User: The target is a NUDIX domain-containing protein from Actinomycetes: MTITHTTVAGRAVIRYDDRLLLVTDGGYWYTPGGRLEPGETLPECVAREVQEETGTEVTIGDIVAVSEYLDPETGEHKVECFFSAELTAAPDAIGTWHDTGGPVTSVGLFDAAQLAGMTVHPAWITRTLTDGAPDPGPIYLSSDRIEDRHEP
The starting design is a 91-residue minibinder: MTPEERRERFRAILRALGDQFKNIDSKTFAAILARLAAYFRIASISVRRPDGTVIEDLDAEELQRILAEEDEAFDIIFTDDDGEEFVLHRR

Co-folded model of the target and the binder:
């Protein structure tokens, strides 16, 4: 497997009322987030990406997990830093927001029962509602996300 | 995954984090490194200053303190449970 480049990304595990706020580009549900840009801190990156992708404001807490993403087709490699986050206000229009600057096509707020029937990446995200903070023991493997994934 | 592939991935991650050092606060940076160390089976962490001075066997709190307080460049050295060394250049 050949890595072509490695980047740092920030992501938010956003809780509200025993639900998780997730986004999708049509294939999988995942946490809002994206690549760290010059001139911003990781918490600032996460807050910016959440606003861009969901139209919501969040309070960014502590880091809860670090995982790697690896696309064997492209050699794309990311270290993904996951932060706890809380919505600052009730989300009354989440389903109507669209990401004007990126690939996100839908936003949703899901309880544990709904998450059990969904494909979420990384998979440990779904357990954060029932088990509290993620167990740092689970190893995030690139195959969990990418084996057949094609990205533009 | 082979041990060589794991090592290549870890080196690539450390290079990327080193490139982003100024964009990541010391508390967050230390927390990221501690989690990565656990993930990549790192047995010890040391800091090496330009003058050759080494501070060995750091925990996450000690590493955070050094990251917050040091003005000069230094290297962070990770040693895995097989004895292989990996370097993050803090510039």
């Amino acid at each position: 497997m050949t890595i072509t480049h490695t980047t740092v990304a920030g992501r938010a595990v956003i809780r509200y009322d025993d639900r998780l706020l997730l986004v999708t580009d049509g294939g999988y549900w995942y946490t809002p987030g994206g690549r760290l840009e010059p001139g911003e801190t990781l918490p600032e990156c996460v807050a910016r990406e959440v606003q861009e992708e969901t139209g919501t404001e969040v309070t960014i807490g502590d880091i809860v997990a670090v995982s790697e993403y690896l696309d064997p087709e492209t050699g794309e490699h990311k270290v993904e830093c996951f932060f706890s986050a809380e919505l600052t206000a009730a989300p009354d229009a989440i389903g109507t927001w669209h990401d004007t600057g990126g690939p996100v096509t839908s936003v949703g707020l899901f309880d544990a029962a709904q998450l059990a029937g969904m494909t979420v990446h990384p998979a440990w995200i779904t357990r954060t509602l029932t088990d509290g903070a993620p167990d740092p023991g689970p190893i995030y493997l690139s195959s969990d996300r990418i084996e057949d994934r094609h990205e533009p | 995954m082979t041990p060589e592939e794991r090592r290549e991935r870890f080196r690539a991650i450390l290079r990327a984090l080193g490139d982003q050092f100024k964009n990541i606060d010391s508390k967050t940076f230390a927390a990221i490194l501690a989690r990565l160390a656990a993930y990549f089976r790192i047995a010890s962490i040391s800091v090496r200053r330009p003058d050759g001075t080494v501070i060995e066997d750091l925990d996450a709190e000690e590493l955070q303190r050094i990251l917050a307080e040091e003005d000069e460049a230094f290297d962070i050295i990770f040693t895995d449970d097989d004895g292989e060394e990996f370097v993050l250049h803090r510039r």
How does it sit?

Reply: All structures and binding effects here are computed, not measured in a laboratory. Two binder helices lie across the target's strands. On the first, Arg9 forms a salt bridge with target Glu68, Ile13 rests on target Glu68, His77 and Val79, and Gln20 meets target Val8 and Leu36. On the second, Thr28 touches target Phe83, Ile32 covers target Ile63, Val66 and Cys81, Arg35 hydrogen-bonds to the backbone of target Val64, and Tyr39 leans on target Ile139.

User: Does R9I/R35Y make the association less stable?

Reply: Yes, it is predicted to become much less stable. Binder Ile9 loses the salt bridge to target Glu68, while Tyr35 keeps the hydrogen bond to target Val64 but leaves Ala65. Removing two positive charges facing an acidic target may be the cost, though their shares cannot be separated.

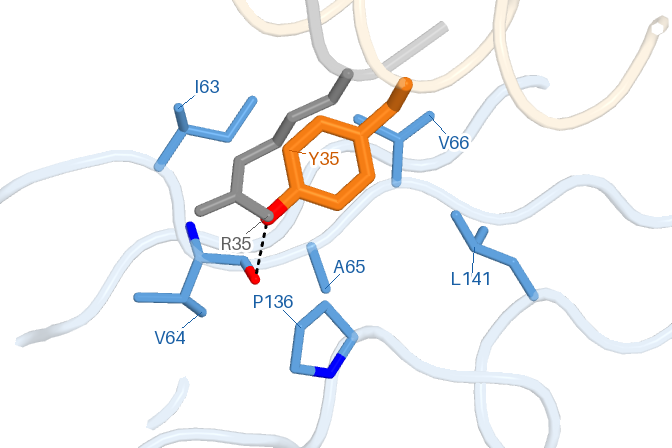
R35Y near target Val64, Ala65 and Val66, with the old side chain gray, the new one orange and target residues blue. In every panel, a dashed line is a polar contact in that particular model; the description keeps to bonds found in a majority of the models.

User: Briefly: I13L/I32V and binding?

Reply: No real effect is predicted, so the starting design stays. Binder Leu13 keeps isoleucine's partners, and the shorter Val32 holds target Val66 and Cys81 but loses Ile63. Binder Arg35 also gives up its backbone hydrogen bond. Similar aliphatic side chains seem tolerable here.

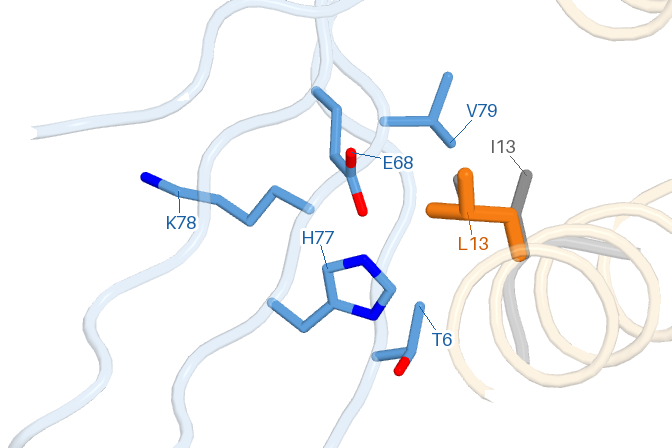
I13L beside target Glu68, His77 and Val79.

User: Is I13K/Y39T neutral for binding?

Reply: No, it is predicted to be very detrimental, and no reliable pose emerges. Binder Lys13 may put a charge against nonpolar target Val79, and Thr39 may be too short to reach target Ile139.

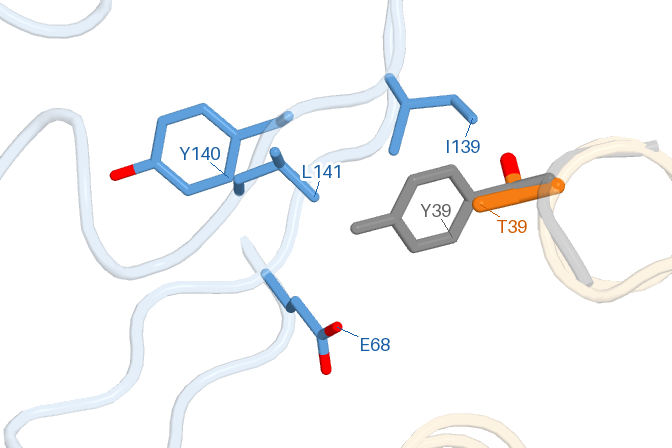
Y39T, overlaid on the earlier pose, near target Glu68 and Ile139.

User: Would I13L/L36M bind more weakly or more strongly than the running best?

Reply: More weakly, by prediction. Binder Leu13 again keeps its partners, but Met36 trades target Val66 for Tyr140. Since I13L was tolerated earlier, losing leucine's fit against Val66 is the likelier cause.

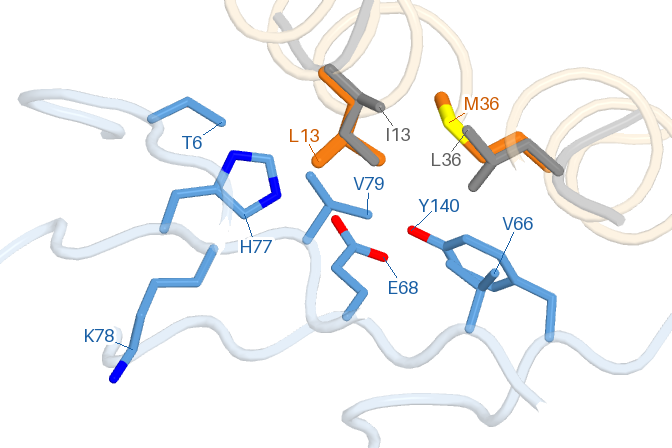
I13L/L36M among target Val66, His77, Val79 and Tyr140.

User: Does L17Q/I32V destabilize the association?

Reply: Yes, greatly in the model, which finds no dependable pose. I32V was tolerated alongside I13L, so suspicion falls on binder Gln17. The original leucine only grazes target Val8, but may support the binder's own hydrophobic packing.

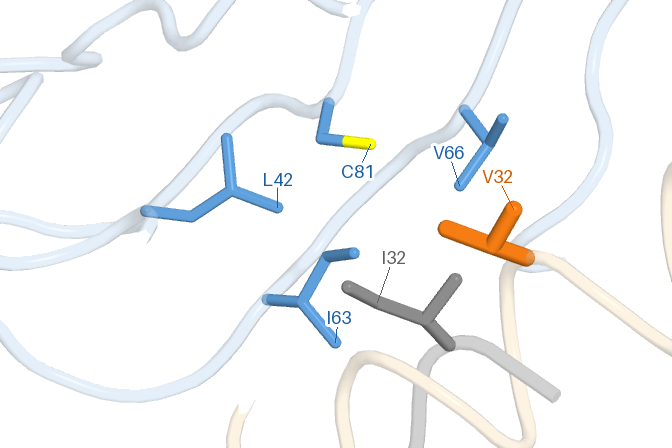
I32V near target Ile63, Val66 and Cys81.

User: In short, what does A12S/I13F do to binding?

Reply: It is expected to impair it severely, leaving the pose uncertain. Binder Phe13 may be too bulky for isoleucine's place against target His77 and Val79. Ser12 also adds polarity near target Ile3, so neither substitution is isolated.

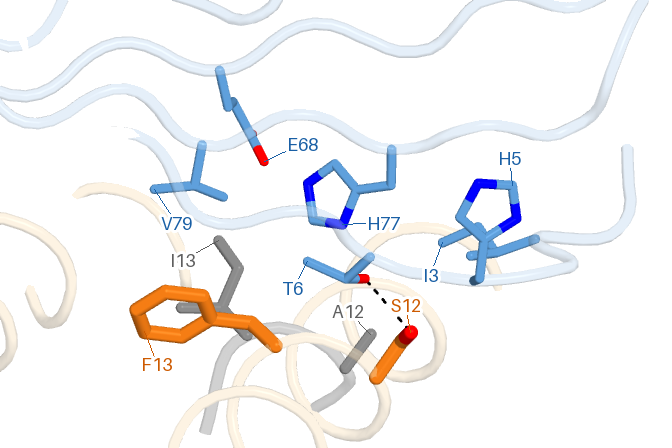
A12S/I13F near target Ile3, Thr6, His77 and Val79.

User: Is A12V/R35L a neutral change?

Reply: No, the predicted harm is large. Binder Val12, like alanine, hardly reaches the target. Leu35 packs against target Ile63, Ala65, Val66 and Pro136 but offers neither charge nor a side-chain hydrogen bond. Both candidates lacking Arg35 fare badly, hinting that its charge matters, although each carries another substitution.

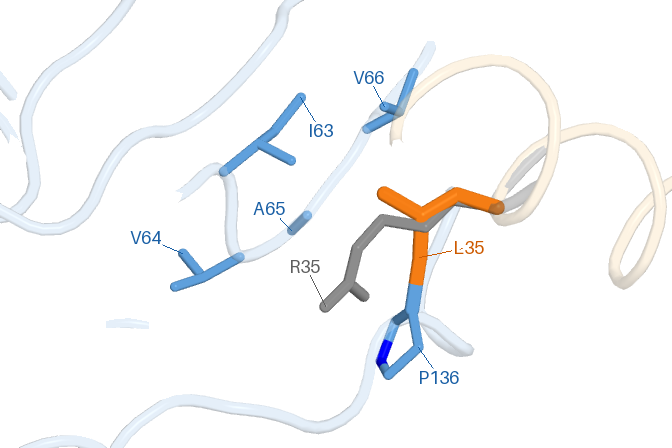
R35L beside target Ile63, Ala65, Val66 and Pro136.

User: Would N23D/Y39F be weaker or stronger than the running best?

Reply: Weaker, the prediction says. Binder Asp23 brings a negative charge near target Glu37 and Glu40, which may repel it. Phe39, lacking tyrosine's hydroxyl, loses target Ile139 and only brushes Glu68.

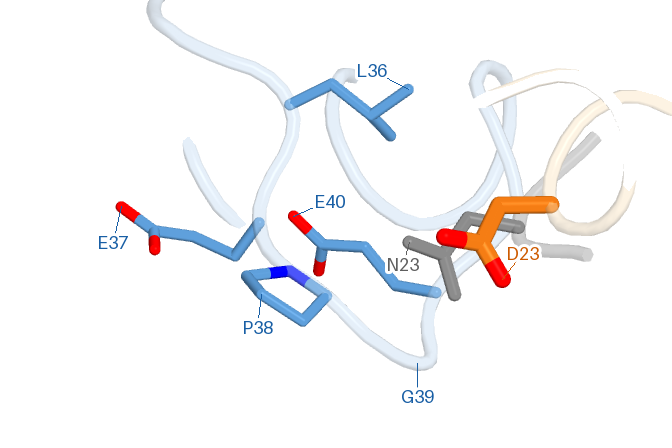
N23D beside the target loop from Leu36 to Glu40.

User: Does D25F/T28V make the complex less stable?

Reply: Yes, far less stable as modelled. Binder Phe25 gains target Thr41, and Val28 keeps Phe83, so the contacts do not explain the drop. Asp25, just ahead of the second helix, might help stabilize that helix's start.

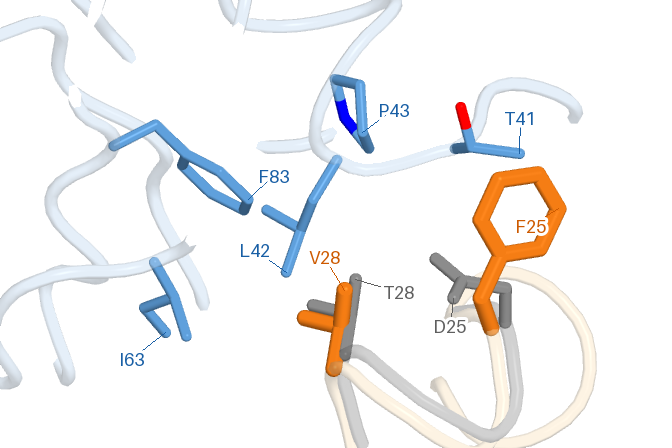
D25F/T28V near target Thr41, Pro43 and Phe83.

User: Briefly: T28I/Y39R and binding?

Reply: It is predicted to improve it, and this candidate becomes the running best. Binder Ile28 keeps target Phe83 and adds Pro43. Arg39 exchanges target Ile139 for Pro136 and forms a salt bridge with Glu68, which binder Phe40 now touches too. Better hydrophobic coverage and charge pairing plausibly outweigh the loss of binder Lys27's salt bridge to target Asp62 and Arg35's backbone hydrogen bond.

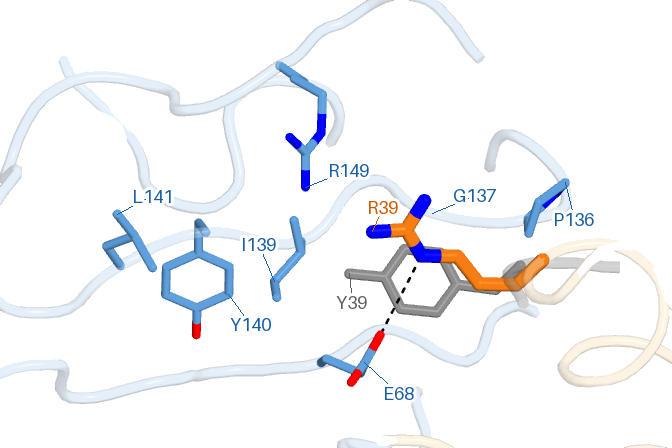
Y39R near target Glu68, Pro136 and Ile139.

User: Is Q20V/N23Q neutral for binding?

Reply: No, it is computed to be beneficial, and both substitutions join the running best. Binder Val20 meets target Val8 and Leu36 as glutamine did, but with a nonpolar side chain. Where Asn23 only skimmed the target loop, Gln23 packs against Leu36, hydrogen-bonds to the backbone of Glu37 and Glu40, and pairs its own backbone with Leu42. The extra methylene probably supplies the reach. Binder Arg39 also gains a hydrogen bond to the backbone of target Gly137.

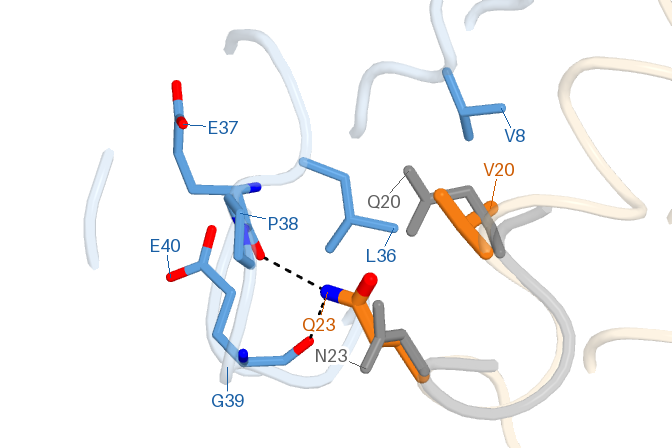
Q20V/N23Q beside target Val8, Leu36, Glu37 and Glu40.

User: Would E5A/V20L bind more weakly or more strongly?

Reply: Probably neither; it is predicted to be roughly equal, and the running best stands. Binder position 5 only brushes target Met1 either way. Leu20 keeps target Val8 and Leu36, suggesting room for either aliphatic residue.

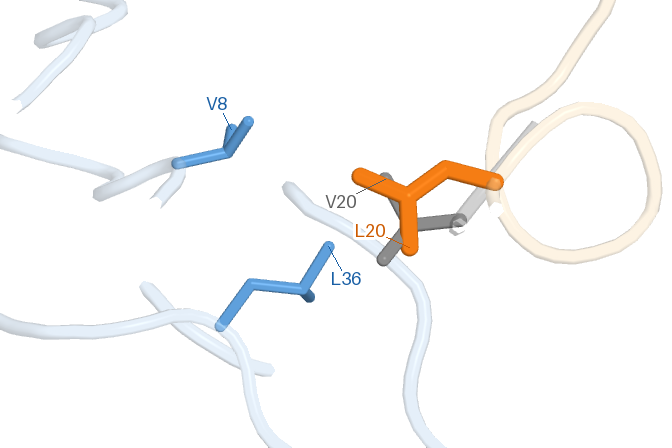
V20L against target Val8 and Leu36.

User: Does A12L/R41I make the association less stable?

Reply: No, predicted stability is about the same, so neither is kept. Binder Leu12 touches target Ile3, as alanine does in the running best. Arg41 only grazed target Pro152, and Ile41 has no lasting contact. Both positions appear peripheral.

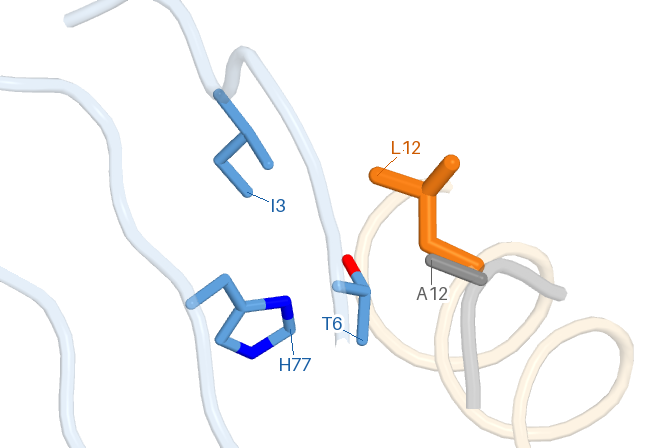
A12L near target Ile3, Thr6 and His77.

User: In brief, A16I/A31G and binding?

Reply: The prediction is severe impairment, with no trustworthy pose. Binder Ala16 sits against target Thr6, where a branched isoleucine may not fit. Ala31 scarcely touches target Ile63, but glycine could loosen the second helix. Either might be responsible.

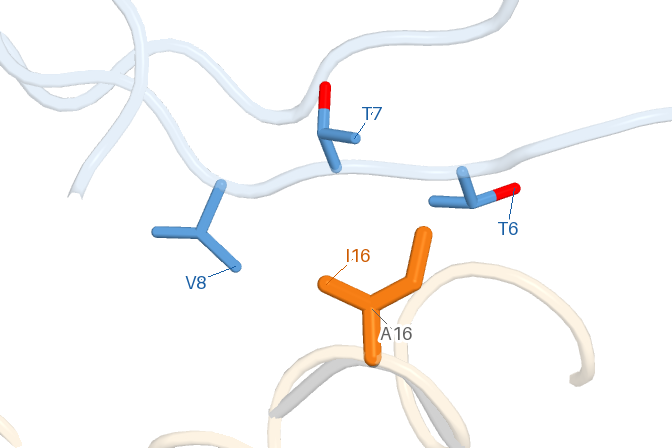
A16I, superimposed on the earlier pose, beside target Thr6, Thr7 and Val8.

User: Is V20Y/I28Y neutral?

Reply: No, it is expected to be detrimental. Both binder tyrosines keep the old partners, and Tyr28 adds target Ile63, but binder Ile32 loses that same residue. The rings may crowd sites better suited to compact side chains.

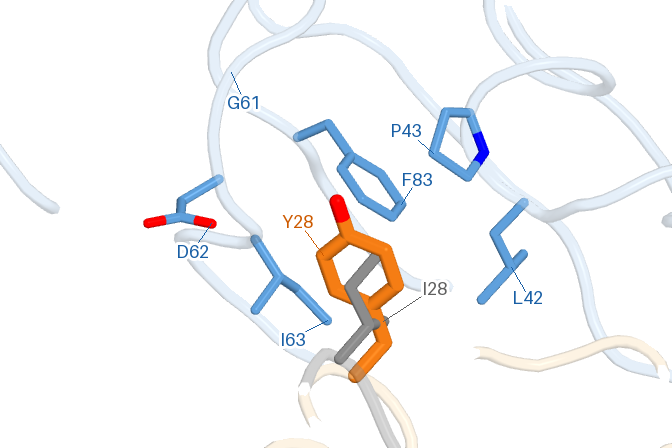
I28Y near target Pro43, Ile63 and Phe83.

User: Would R6W/I32W be weaker or stronger than the running best?

Reply: Much weaker by prediction, with no convincing pose. Binder Arg6 has no stable target contact, whereas Ile32 nestles against target Ile63, Val66 and Cys81. Tryptophan probably overfills that site, though Trp6 may contribute.

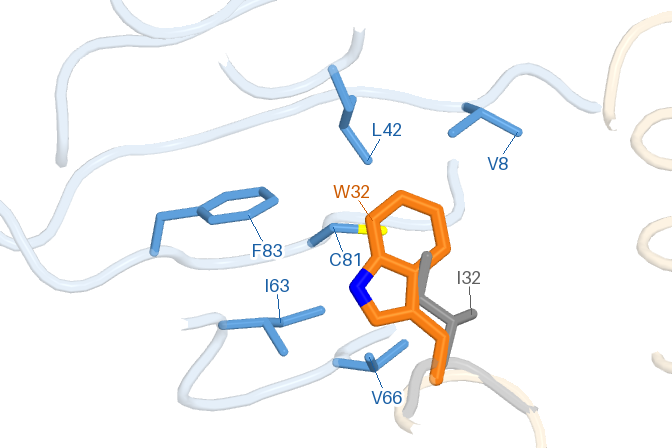
I32W, placed on the earlier pose, among target Ile63, Val66, Cys81 and Phe83.

User: Which design comes out best overall?

Reply: The one carrying Q20V/N23Q/T28I/Y39R, predicted to bind far better than the start, with a confidently modelled interface: MTPEERRERFRAILRALGDVFKQIDSKIFAAILARLAARFRIASISVRRPDGTVIEDLDAEELQRILAEEDEAFDIIFTDDDGEEFVLHRR

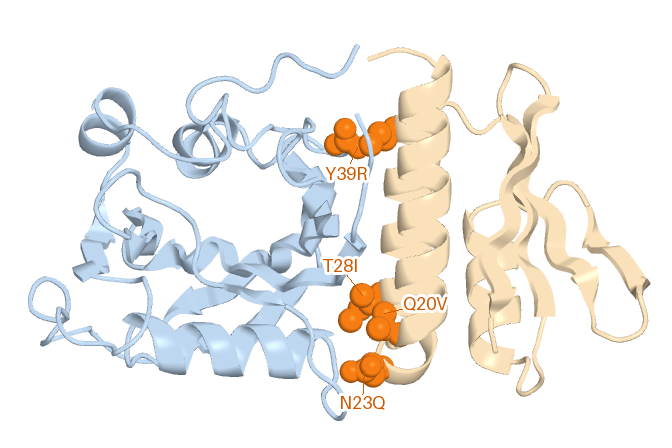
The final complex, with the target pale blue, the binder pale orange and the side chains that differ from the start as orange spheres.

User: What does this target want from a binder?

Reply: The predictions favor a compact aliphatic center, although paired substitutions leave individual credit uncertain. On the binder, that means isoleucine or leucine at 13 against target His77 and Val79, valine or leucine at 20 against Val8 and Leu36, isoleucine at 28 against Pro43 and Phe83, and isoleucine or valine at 32 with leucine at 36 against Val66.

Around that center, they favor binder Arg9 and Arg39 pairing with target Glu68, Arg35 pairing with target Asp135 as it does in the final design, and a neutral Gln23 bonding to the backbone of the target's Glu37–Glu40 loop. Binder Ala16, Leu17, Asp25 and Ala31 seem safest left alone. The changes to avoid are aromatic bulk at binder positions 13, 20, 28 and 32, lysine at 13, an acid at 23, and removal of the interface arginines.